Design review: a minibinder against ribosomal silencing factor RsfS

Target, RsfS from a Chloroflexota bacterium: MSTNSELNNSDLLLNANIDIAHNAVDILADRQVSDIVLLDLTELSAFADYFVIGTVDNIRQARAVIDSIQKNLQINGTRIRPEGDPESGWVLMDTQDGLIIHLFSLDTRYHYDLEGLWSHGKEIVRVQ

Starting binder, 84 residues: QNRPEEVTQEGLDYYDRIIKEHGDDPLIVEYVKLLKKLFIEWVEKLVNHLDNEEMIYILISSAPRRGKQYVDHIIEIRRKEKNQ

Predicted complex (target, then binder):
Amino acid sequence: MSTNSELNNSDLLLNANIDIAHNAVDILADRQVSDIVLLDLTELSAFADYFVIGTVDNIRQARAVIDSIQKNLQINGTRIRPEGDPESGWVLMDTQDGLIIHLFSLDTRYHYDLEGLWSHGKEIVRVQ
Amino acid sequence: QNRPEEVTQEGLDYYDRIIKEHGDDPLIVEYVKLLKKLFIEWVEKLVNHLDNEEMIYILISSAPRRGKQYVDHIIEIRRKEKNQ
């Protein structure tokens, strides 16, 4: 990590398992979530390693996706608690291991433009 | 209520407490000071760019959990080194 050379040692760093992020992408894709993006934030932030962002068409789909993530994405016994409200158009699921999953309605996704805010992050995956 | 400024202050107080508790280990102190600086930058980015206080609060609250993981990590590394 070039920005922290005095403290840099591979033993000093925590990074989320990127395989877990890819699993989240797969779960979203299986539930027909659209415009799925995996952003790598590991060079930009200590407090989130990856964002997975996707668009849901309706509340029923959002709740089905939340249920699928909770059942199928396991991280060392950590329970994934949804935050926000499907009815508001933005649900966040913090895995507590560096991956944060964002489900948006289309209009809300455009409004907050979370991808633009983290535009210097590396886009690893995009699934239409 | 769940105000962004309150959870921000809780995070800053946490890092200050760790720095005080481990003041005799310069590596822990320097590492946690960096985490505190990065936390401030995280908060500023969210507050300056989002117009949703609930989601700002949630995203700020996520940072203390990850920050604690880093703190626990450096403490464990230093404990193992002292036991050698």
């Amino acid at each position: 990590m070039s920005t922290n050379s005095e403290l840099n040692n591979s033993d000093l760093l925590l990074n989320a398992n990127i395989d877990i992020a890819h699993n989240a992408v797969d779960i979203l894709a299986d539930r027909q979530v659209s415009d799925i993006v995996l952003l790598d934030l590991t060079e930009l932030s200590a407090f989130a390693d990856y964002f997975v962002i996707g668009t849901v068409d309706n509340i029923r789909q959002a709740r089905a996706v939340i249920d699928s993530i909770q059942k199928n994405l396991q991280i060392n016994g950590t329970r994934i608690r949804p935050e926000g409200d499907p009815e508001s158009g933005w649900v966040l699921m913090d895995t507590q291991d560096g991956l944060i999953i964002h489900l948006f309605s289309l209009d809300t996704r455009y409004h907050y433009d979370l991808e633009g805010l983290w535009s210097h992050g590396k886009e690893i995956v995009r699934v239409q | 209520q769940n105000r962004p400024e309150e959870v921000t202050q809780e995070g800053l107080d946490y890092y200050d407490r760790i720095i005080k508790e481990h003041g005799d280990d310069p590596l822990i102190v320097e590492y946690v000071k960096l985490l505190k600086k990065l936390f401030i930058e995280w908060v500023e980015k969210l507050v300056n760019h989002l117009d949703n206080e609930e989601m700002i609060y949630i995203l700020i609250s996520s940072a203390p959990r990850r920050g604690k993981q880093y703190v626990d990590h450096i403490i464990e590394i230093r404990r193992k080194e002292k036991n050698q």

The site combines a target loop around Phe47, a strand surface bearing Trp90 and Leu92, and a stretch from His111 to Trp118. The binder covers it with helix 2, helix 3 and the loop between them. Binder Phe39, Trp42 and Ala63 gather around target Phe47, while binder Arg65 and Arg66 pair with target aspartates. Structures and outcomes alike come from computational prediction, and nothing is measured in a lab.

Trial 1. Consider Y15D with I58V, which is predicted to worsen binding greatly. In the baseline, binder Tyr15 in helix 1 grazes target Phe47, and binder Ile58 in helix 3 rests against target Glu83 and Leu92. The variant has no reliable pose. Valine may fill less space, or aspartate may unsettle the fold.

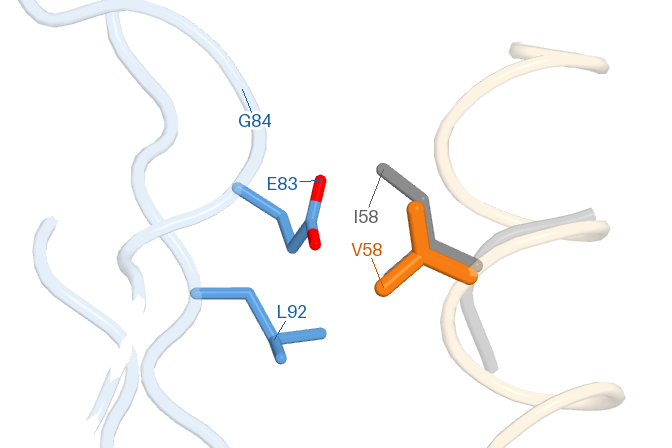
I58V near target Glu83 and Leu92, with the old side chain gray, the new one orange and target residues blue. Throughout, dashed lines are the polar contacts of just the one model drawn; the description keeps to bonds found in a majority of the models.

Trial 2. With I58T and Y70L, modelled binding drops sharply. Binder Thr58 keeps isoleucine's partners but is more polar. Farther along helix 3, Leu70 retains target Leu14 but loses tyrosine's hydrogen bond to that backbone and its packing against target Leu13 and Ala46. Either mutation could be responsible.

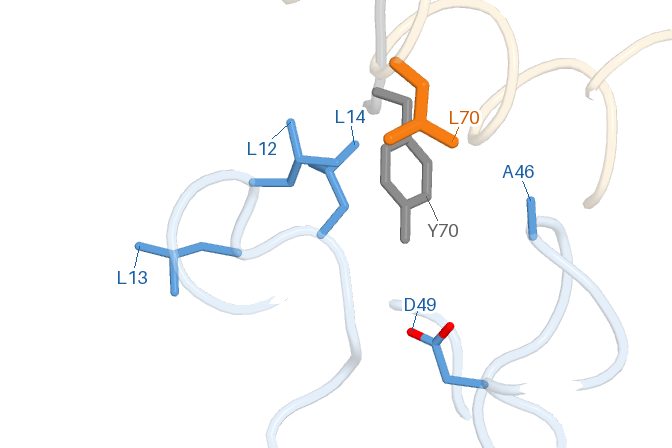
Y70L beside target Leu13, Leu14 and Ala46.

Trial 3. The binder with E6K and L38N is expected to bind more avidly than the baseline, and replaces it. Position 6 in helix 1 has no lasting target contact before or after. In helix 2, Leu38 only brushes target Ala46 and Phe47, whereas Asn38 settles against Phe47. That closer fit may explain the gain, though an indirect effect of binder Lys6 remains possible.

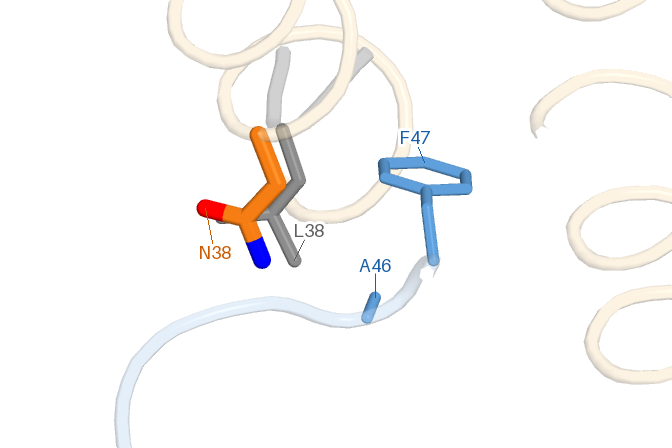
L38N beside target Ala46 and Phe47.

Trial 4. Bearing L27F and R78I, the binder is predicted to bind less strongly. In helix 2, Phe27 turns a glancing contact into packing against target Leu7 and Leu12, while position 78 in helix 3 still just skims Leu7. Binder Leu50 loses target Tyr112, but the contacts at the mutated sites do not explain the decline.

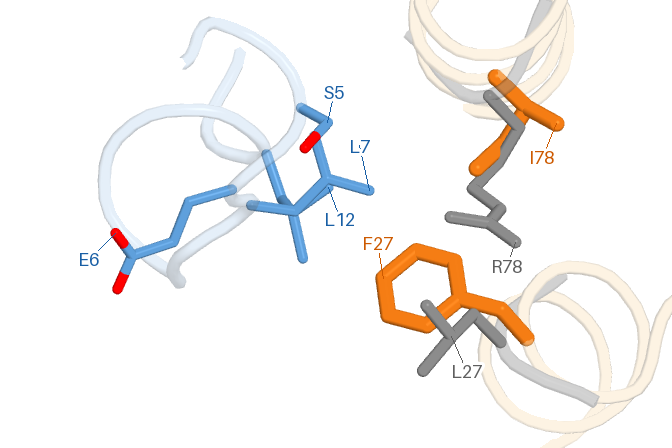
L27F and R78I with target Glu6, Leu7 and Leu12.

Trial 5. Predicted affinity after R66L and Y70M is greatly reduced. In helix 3 of the baseline, Arg66 forms a salt bridge with target Asp49 and lies against target Leu14, Phe47 and Gly98. Binder Tyr70 meets target Leu14 and Ala46. The variant cannot be placed with confidence, plausibly in part because leucine cannot supply the charge pair.

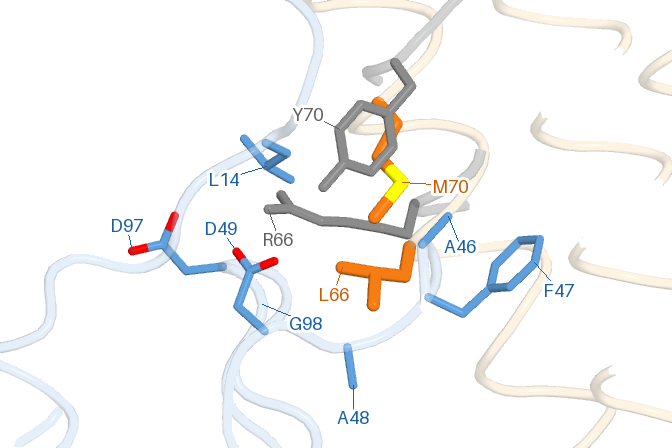
R66L and Y70M with target Leu14, Phe47 and Asp49.

Trial 6. The computed result for L27K, L34Q and S62Y is tighter binding, and all three join the baseline. Binder Lys27 and Gln34 in helix 2 have little target contact, like the leucines they replace. In helix 3, Ser62 scarcely reaches target Asp94, but Tyr62 fits against target Phe47, Ala48, Asp94 and Ile100. A ring with a polar tip suits this mixed surface and is the likeliest contributor, although it is not tested alone. Binder Arg65 also gains a salt bridge to target Glu83.

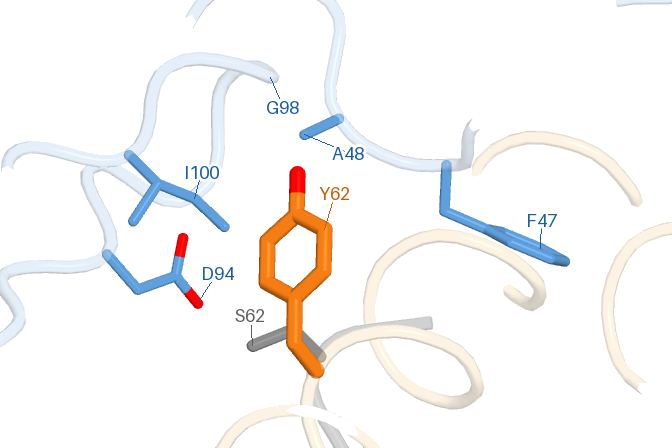
S62Y among target Phe47, Ala48, Asp94 and Ile100.

Trial 7. Consider L35F with H49A, both in helix 2, which greatly worsens predicted binding. Binder Ala49 still meets target Leu117 but cannot make histidine's hydrogen bond to the backbone of target Tyr112. Binder position 35 trades packing against target Met1 for a faint touch on Phe47. The new bridge to target Glu83 also disappears, so lost polar contacts may be the cost.

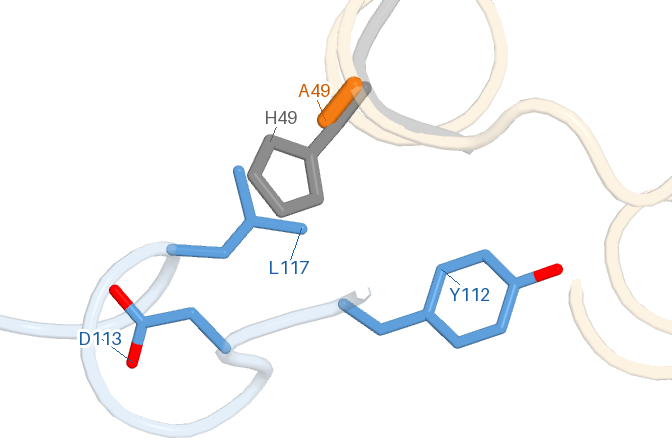
H49A beside target Tyr112 and Leu117.

Trial 8. With Y31N and L50E, modelled binding falls steeply. In helix 2, Asn31 packs against target Leu12, which tyrosine only grazes in this baseline. In the binder's loop, Leu50 spans target Trp90 and Tyr112, whereas Glu50 keeps only Tyr112. A charge probably fits poorly beside these rings, and binder Asp51 also loses its hydrogen bond to target Tyr112.

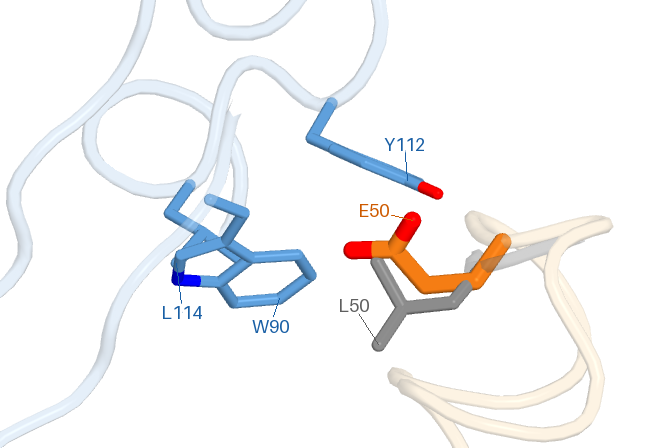
L50E near target Trp90, Tyr112 and Leu114.

Trial 9. The binder with R66E and Y70Q is expected to bind far less avidly than the baseline. Binder Glu66 still touches target Phe47, but puts a negative charge near target Asp49, probably turning attraction into repulsion. Binder Gln70 stays against target Leu14, yet both mutated positions lose their hydrogen bonds to its backbone.

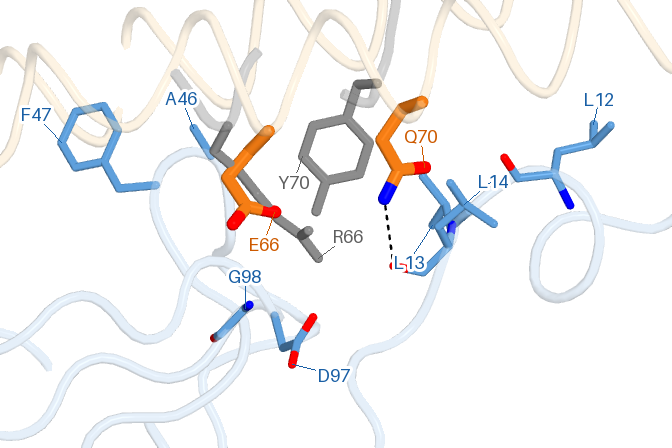
R66E and Y70Q with target Leu14, Phe47 and Gly98.

Trial 10. Bearing H49I and M55F, the binder is predicted to bind much less strongly. Binder Phe55 in helix 3 contacts target Trp90, as methionine does. Binder Ile49, like alanine earlier, keeps target Leu117 but gives up the bond to the target Tyr112 backbone. The repeat suggests that hydrophobic contact cannot replace this bond, though the rigid ring at 55 may also hurt.

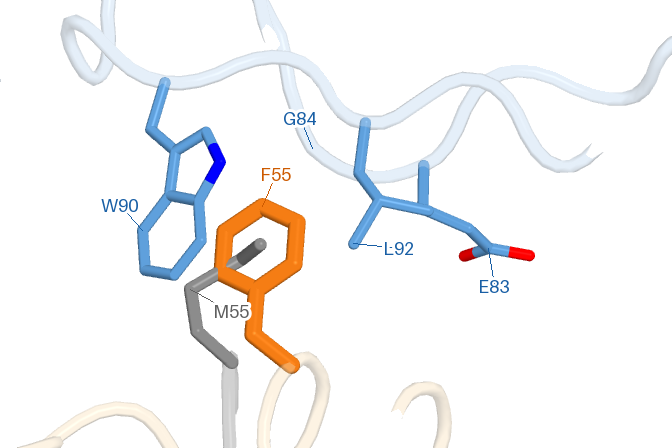
M55F beside target Trp90 and Leu92.

Trial 11. Predicted affinity after N52S and I56L is improved, and both are carried forward. In the binder's loop, Ser52 stays against target Tyr112 without asparagine's hydrogen bond. Position 56 in helix 3 has no stable target contact either way. These local contacts do not explain the gain. A subtle repacking might, since binder Met55 now reaches target Tyr112 and binder Ile58 reaches target Trp90, which binder Leu50 releases.

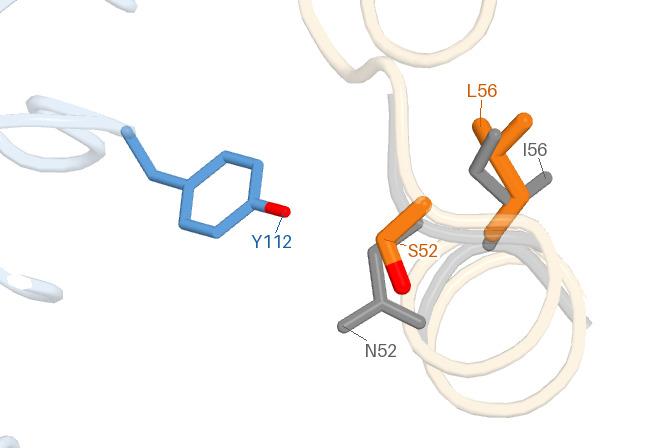
N52S and I56L with target Tyr112.

Trial 12. The computed result for E41R, L50M and R66K is much weaker binding. In helix 2, Arg41 loses glutamate's hydrogen bond to target Ser45 and only brushes target Leu44. Binder Met50 keeps target Tyr112 and adds Trp90. Binder Lys66 preserves arginine's links to target Asp49 and Leu14 but misses Gly98. Arginine's shape may matter beyond its charge, or the fault may lie with the other mutations.

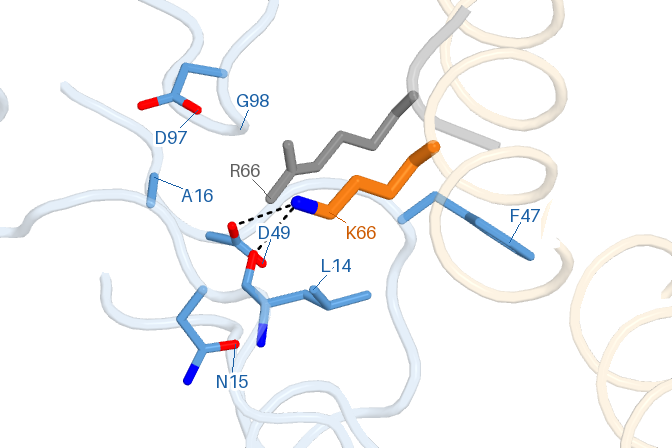
R66K near target Leu14, Phe47, Asp49 and Gly98.

Trial 13. Consider F39M, R65N and Y70F, which together worsen predicted binding. In helix 2, Met39 has only a light touch on target Phe47, where phenylalanine packs. In helix 3, neutral Asn65 forfeits the salt bridges to target Glu83 and Asp94. Binder Phe70 keeps target Leu14 and adds Ser45. The pose also shifts, making the causes hard to separate.

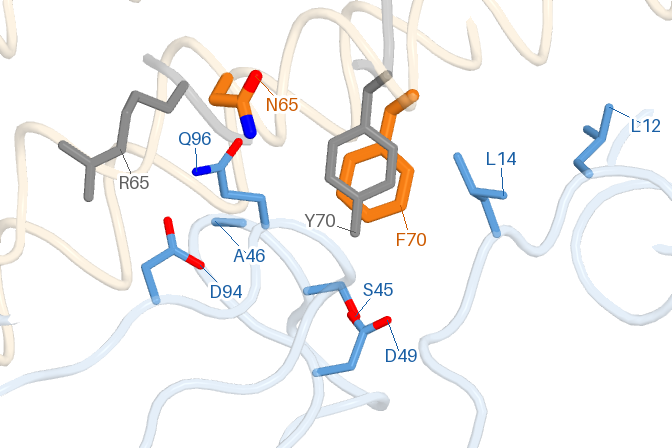
Y70F and R65N with target Leu14, Ser45, Asp94 and Gln96.

Trial 14. With D51E, L59K and A63L, modelled binding drops heavily. In the baseline's loop, Asp51 hydrogen-bonds to target His111 and Tyr112. In helix 3, Leu59 covers target Trp90 and Leu92, and binder Ala63 abuts target Phe47. No dependable pose emerges for the variant. Charge on a hydrophobic patch, crowding at 63 and an overlong acid at 51 are all possible causes.

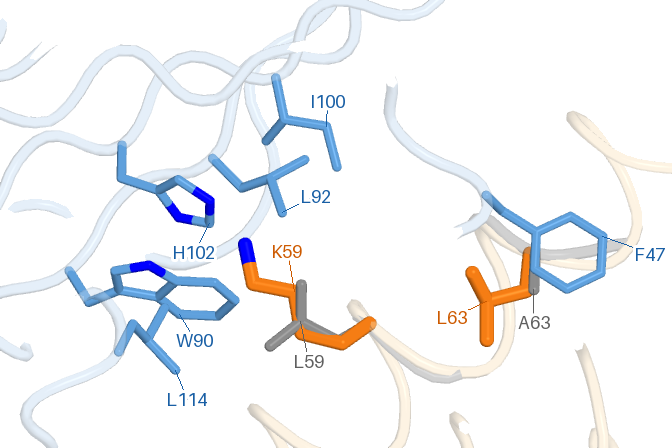
L59K and A63L laid onto the earlier design's pose, near target Phe47, Trp90 and Leu92.

Trial 15. The binder with D51I, I58P and Y70R is expected to bind far less avidly than the baseline. Binder Ile51 exchanges aspartate's hydrogen bonds for packing against target Trp90 and Tyr112. Binder Pro58 keeps target Glu83, loses Trp90 and Leu92, and may distort helix 3. Where tyrosine packs against target Leu14, binder Arg70 bonds to the Leu14 and Phe47 backbones and pairs with target Asp49, apparently without offsetting the losses.

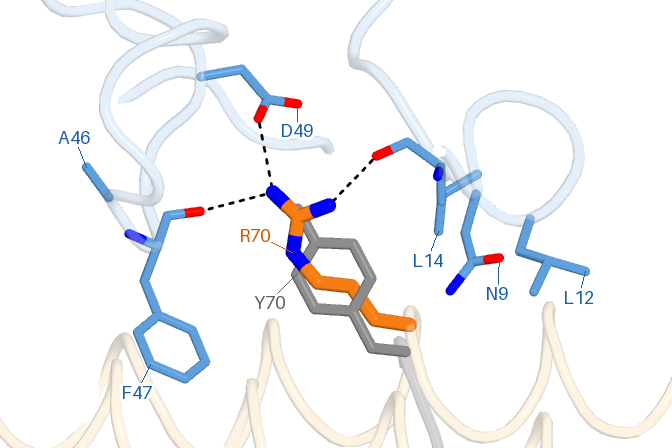
Y70R near target Leu14, Phe47 and Asp49.

Trial 16. Bearing S52R, R65S and Y70F, the binder is predicted to bind much less strongly. Binder Arg52 adds a hydrogen bond to target Tyr112, and binder Phe70 keeps target Leu14. Binder Ser65 loses the bridges to target Glu83 and Asp94 and finds no steady partner. That loss is the clearest suspect, but both trials that remove Arg65 also carry Y70F.

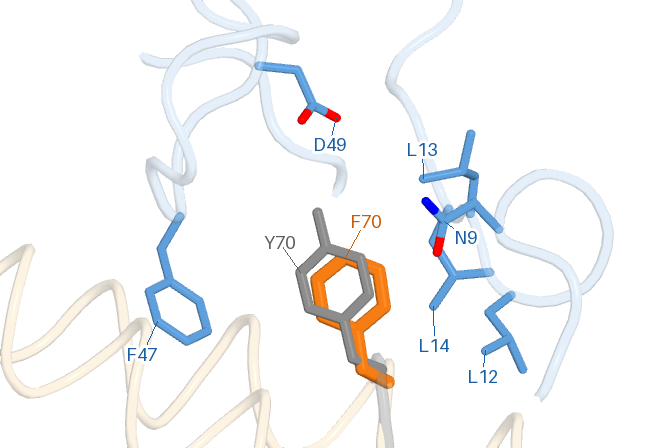
Y70F near target Leu14, Phe47 and Asp49.

The best design comes from trial 11. It carries E6K, L27K, L34Q, L38N, N52S, I56L and S62Y, has a confidently modelled interface, and is predicted to bind far better than the start.

Final binder: QNRPEKVTQEGLDYYDRIIKEHGDDPKIVEYVKQLKKNFIEWVEKLVNHLDSEEMLYILISYAPRRGKQYVDHIIEIRRKEKNQ

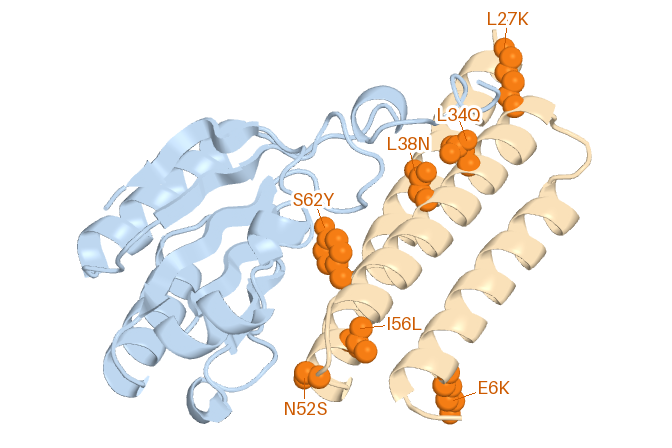
The whole final complex, with the target pale blue, the binder pale orange and side chains that differ from the start as orange spheres.

Because every trial combines mutations, preferences at single positions are inferences. The predictions favor surrounding target Phe47 with binder Asn38, aromatic Phe39, Trp42 and Tyr62, and small Ala63. They favor hydrophobic side chains at binder positions 55, 58 and 59 over the target's Trp90 and Leu92 patch. Binder Arg65 and Arg66 answer target Glu83, Asp94 and Asp49, with binder Tyr70 alongside on target Leu14. Around target Tyr112, the favored binder offers hydrogen bonds from His49 and Asp51, with nonpolar Leu50 between them. The predictions argue against replacing either arginine or Tyr70, removing the polar groups at 49 and 51, putting charge at 50 or 59, and using a smaller residue or proline at 58.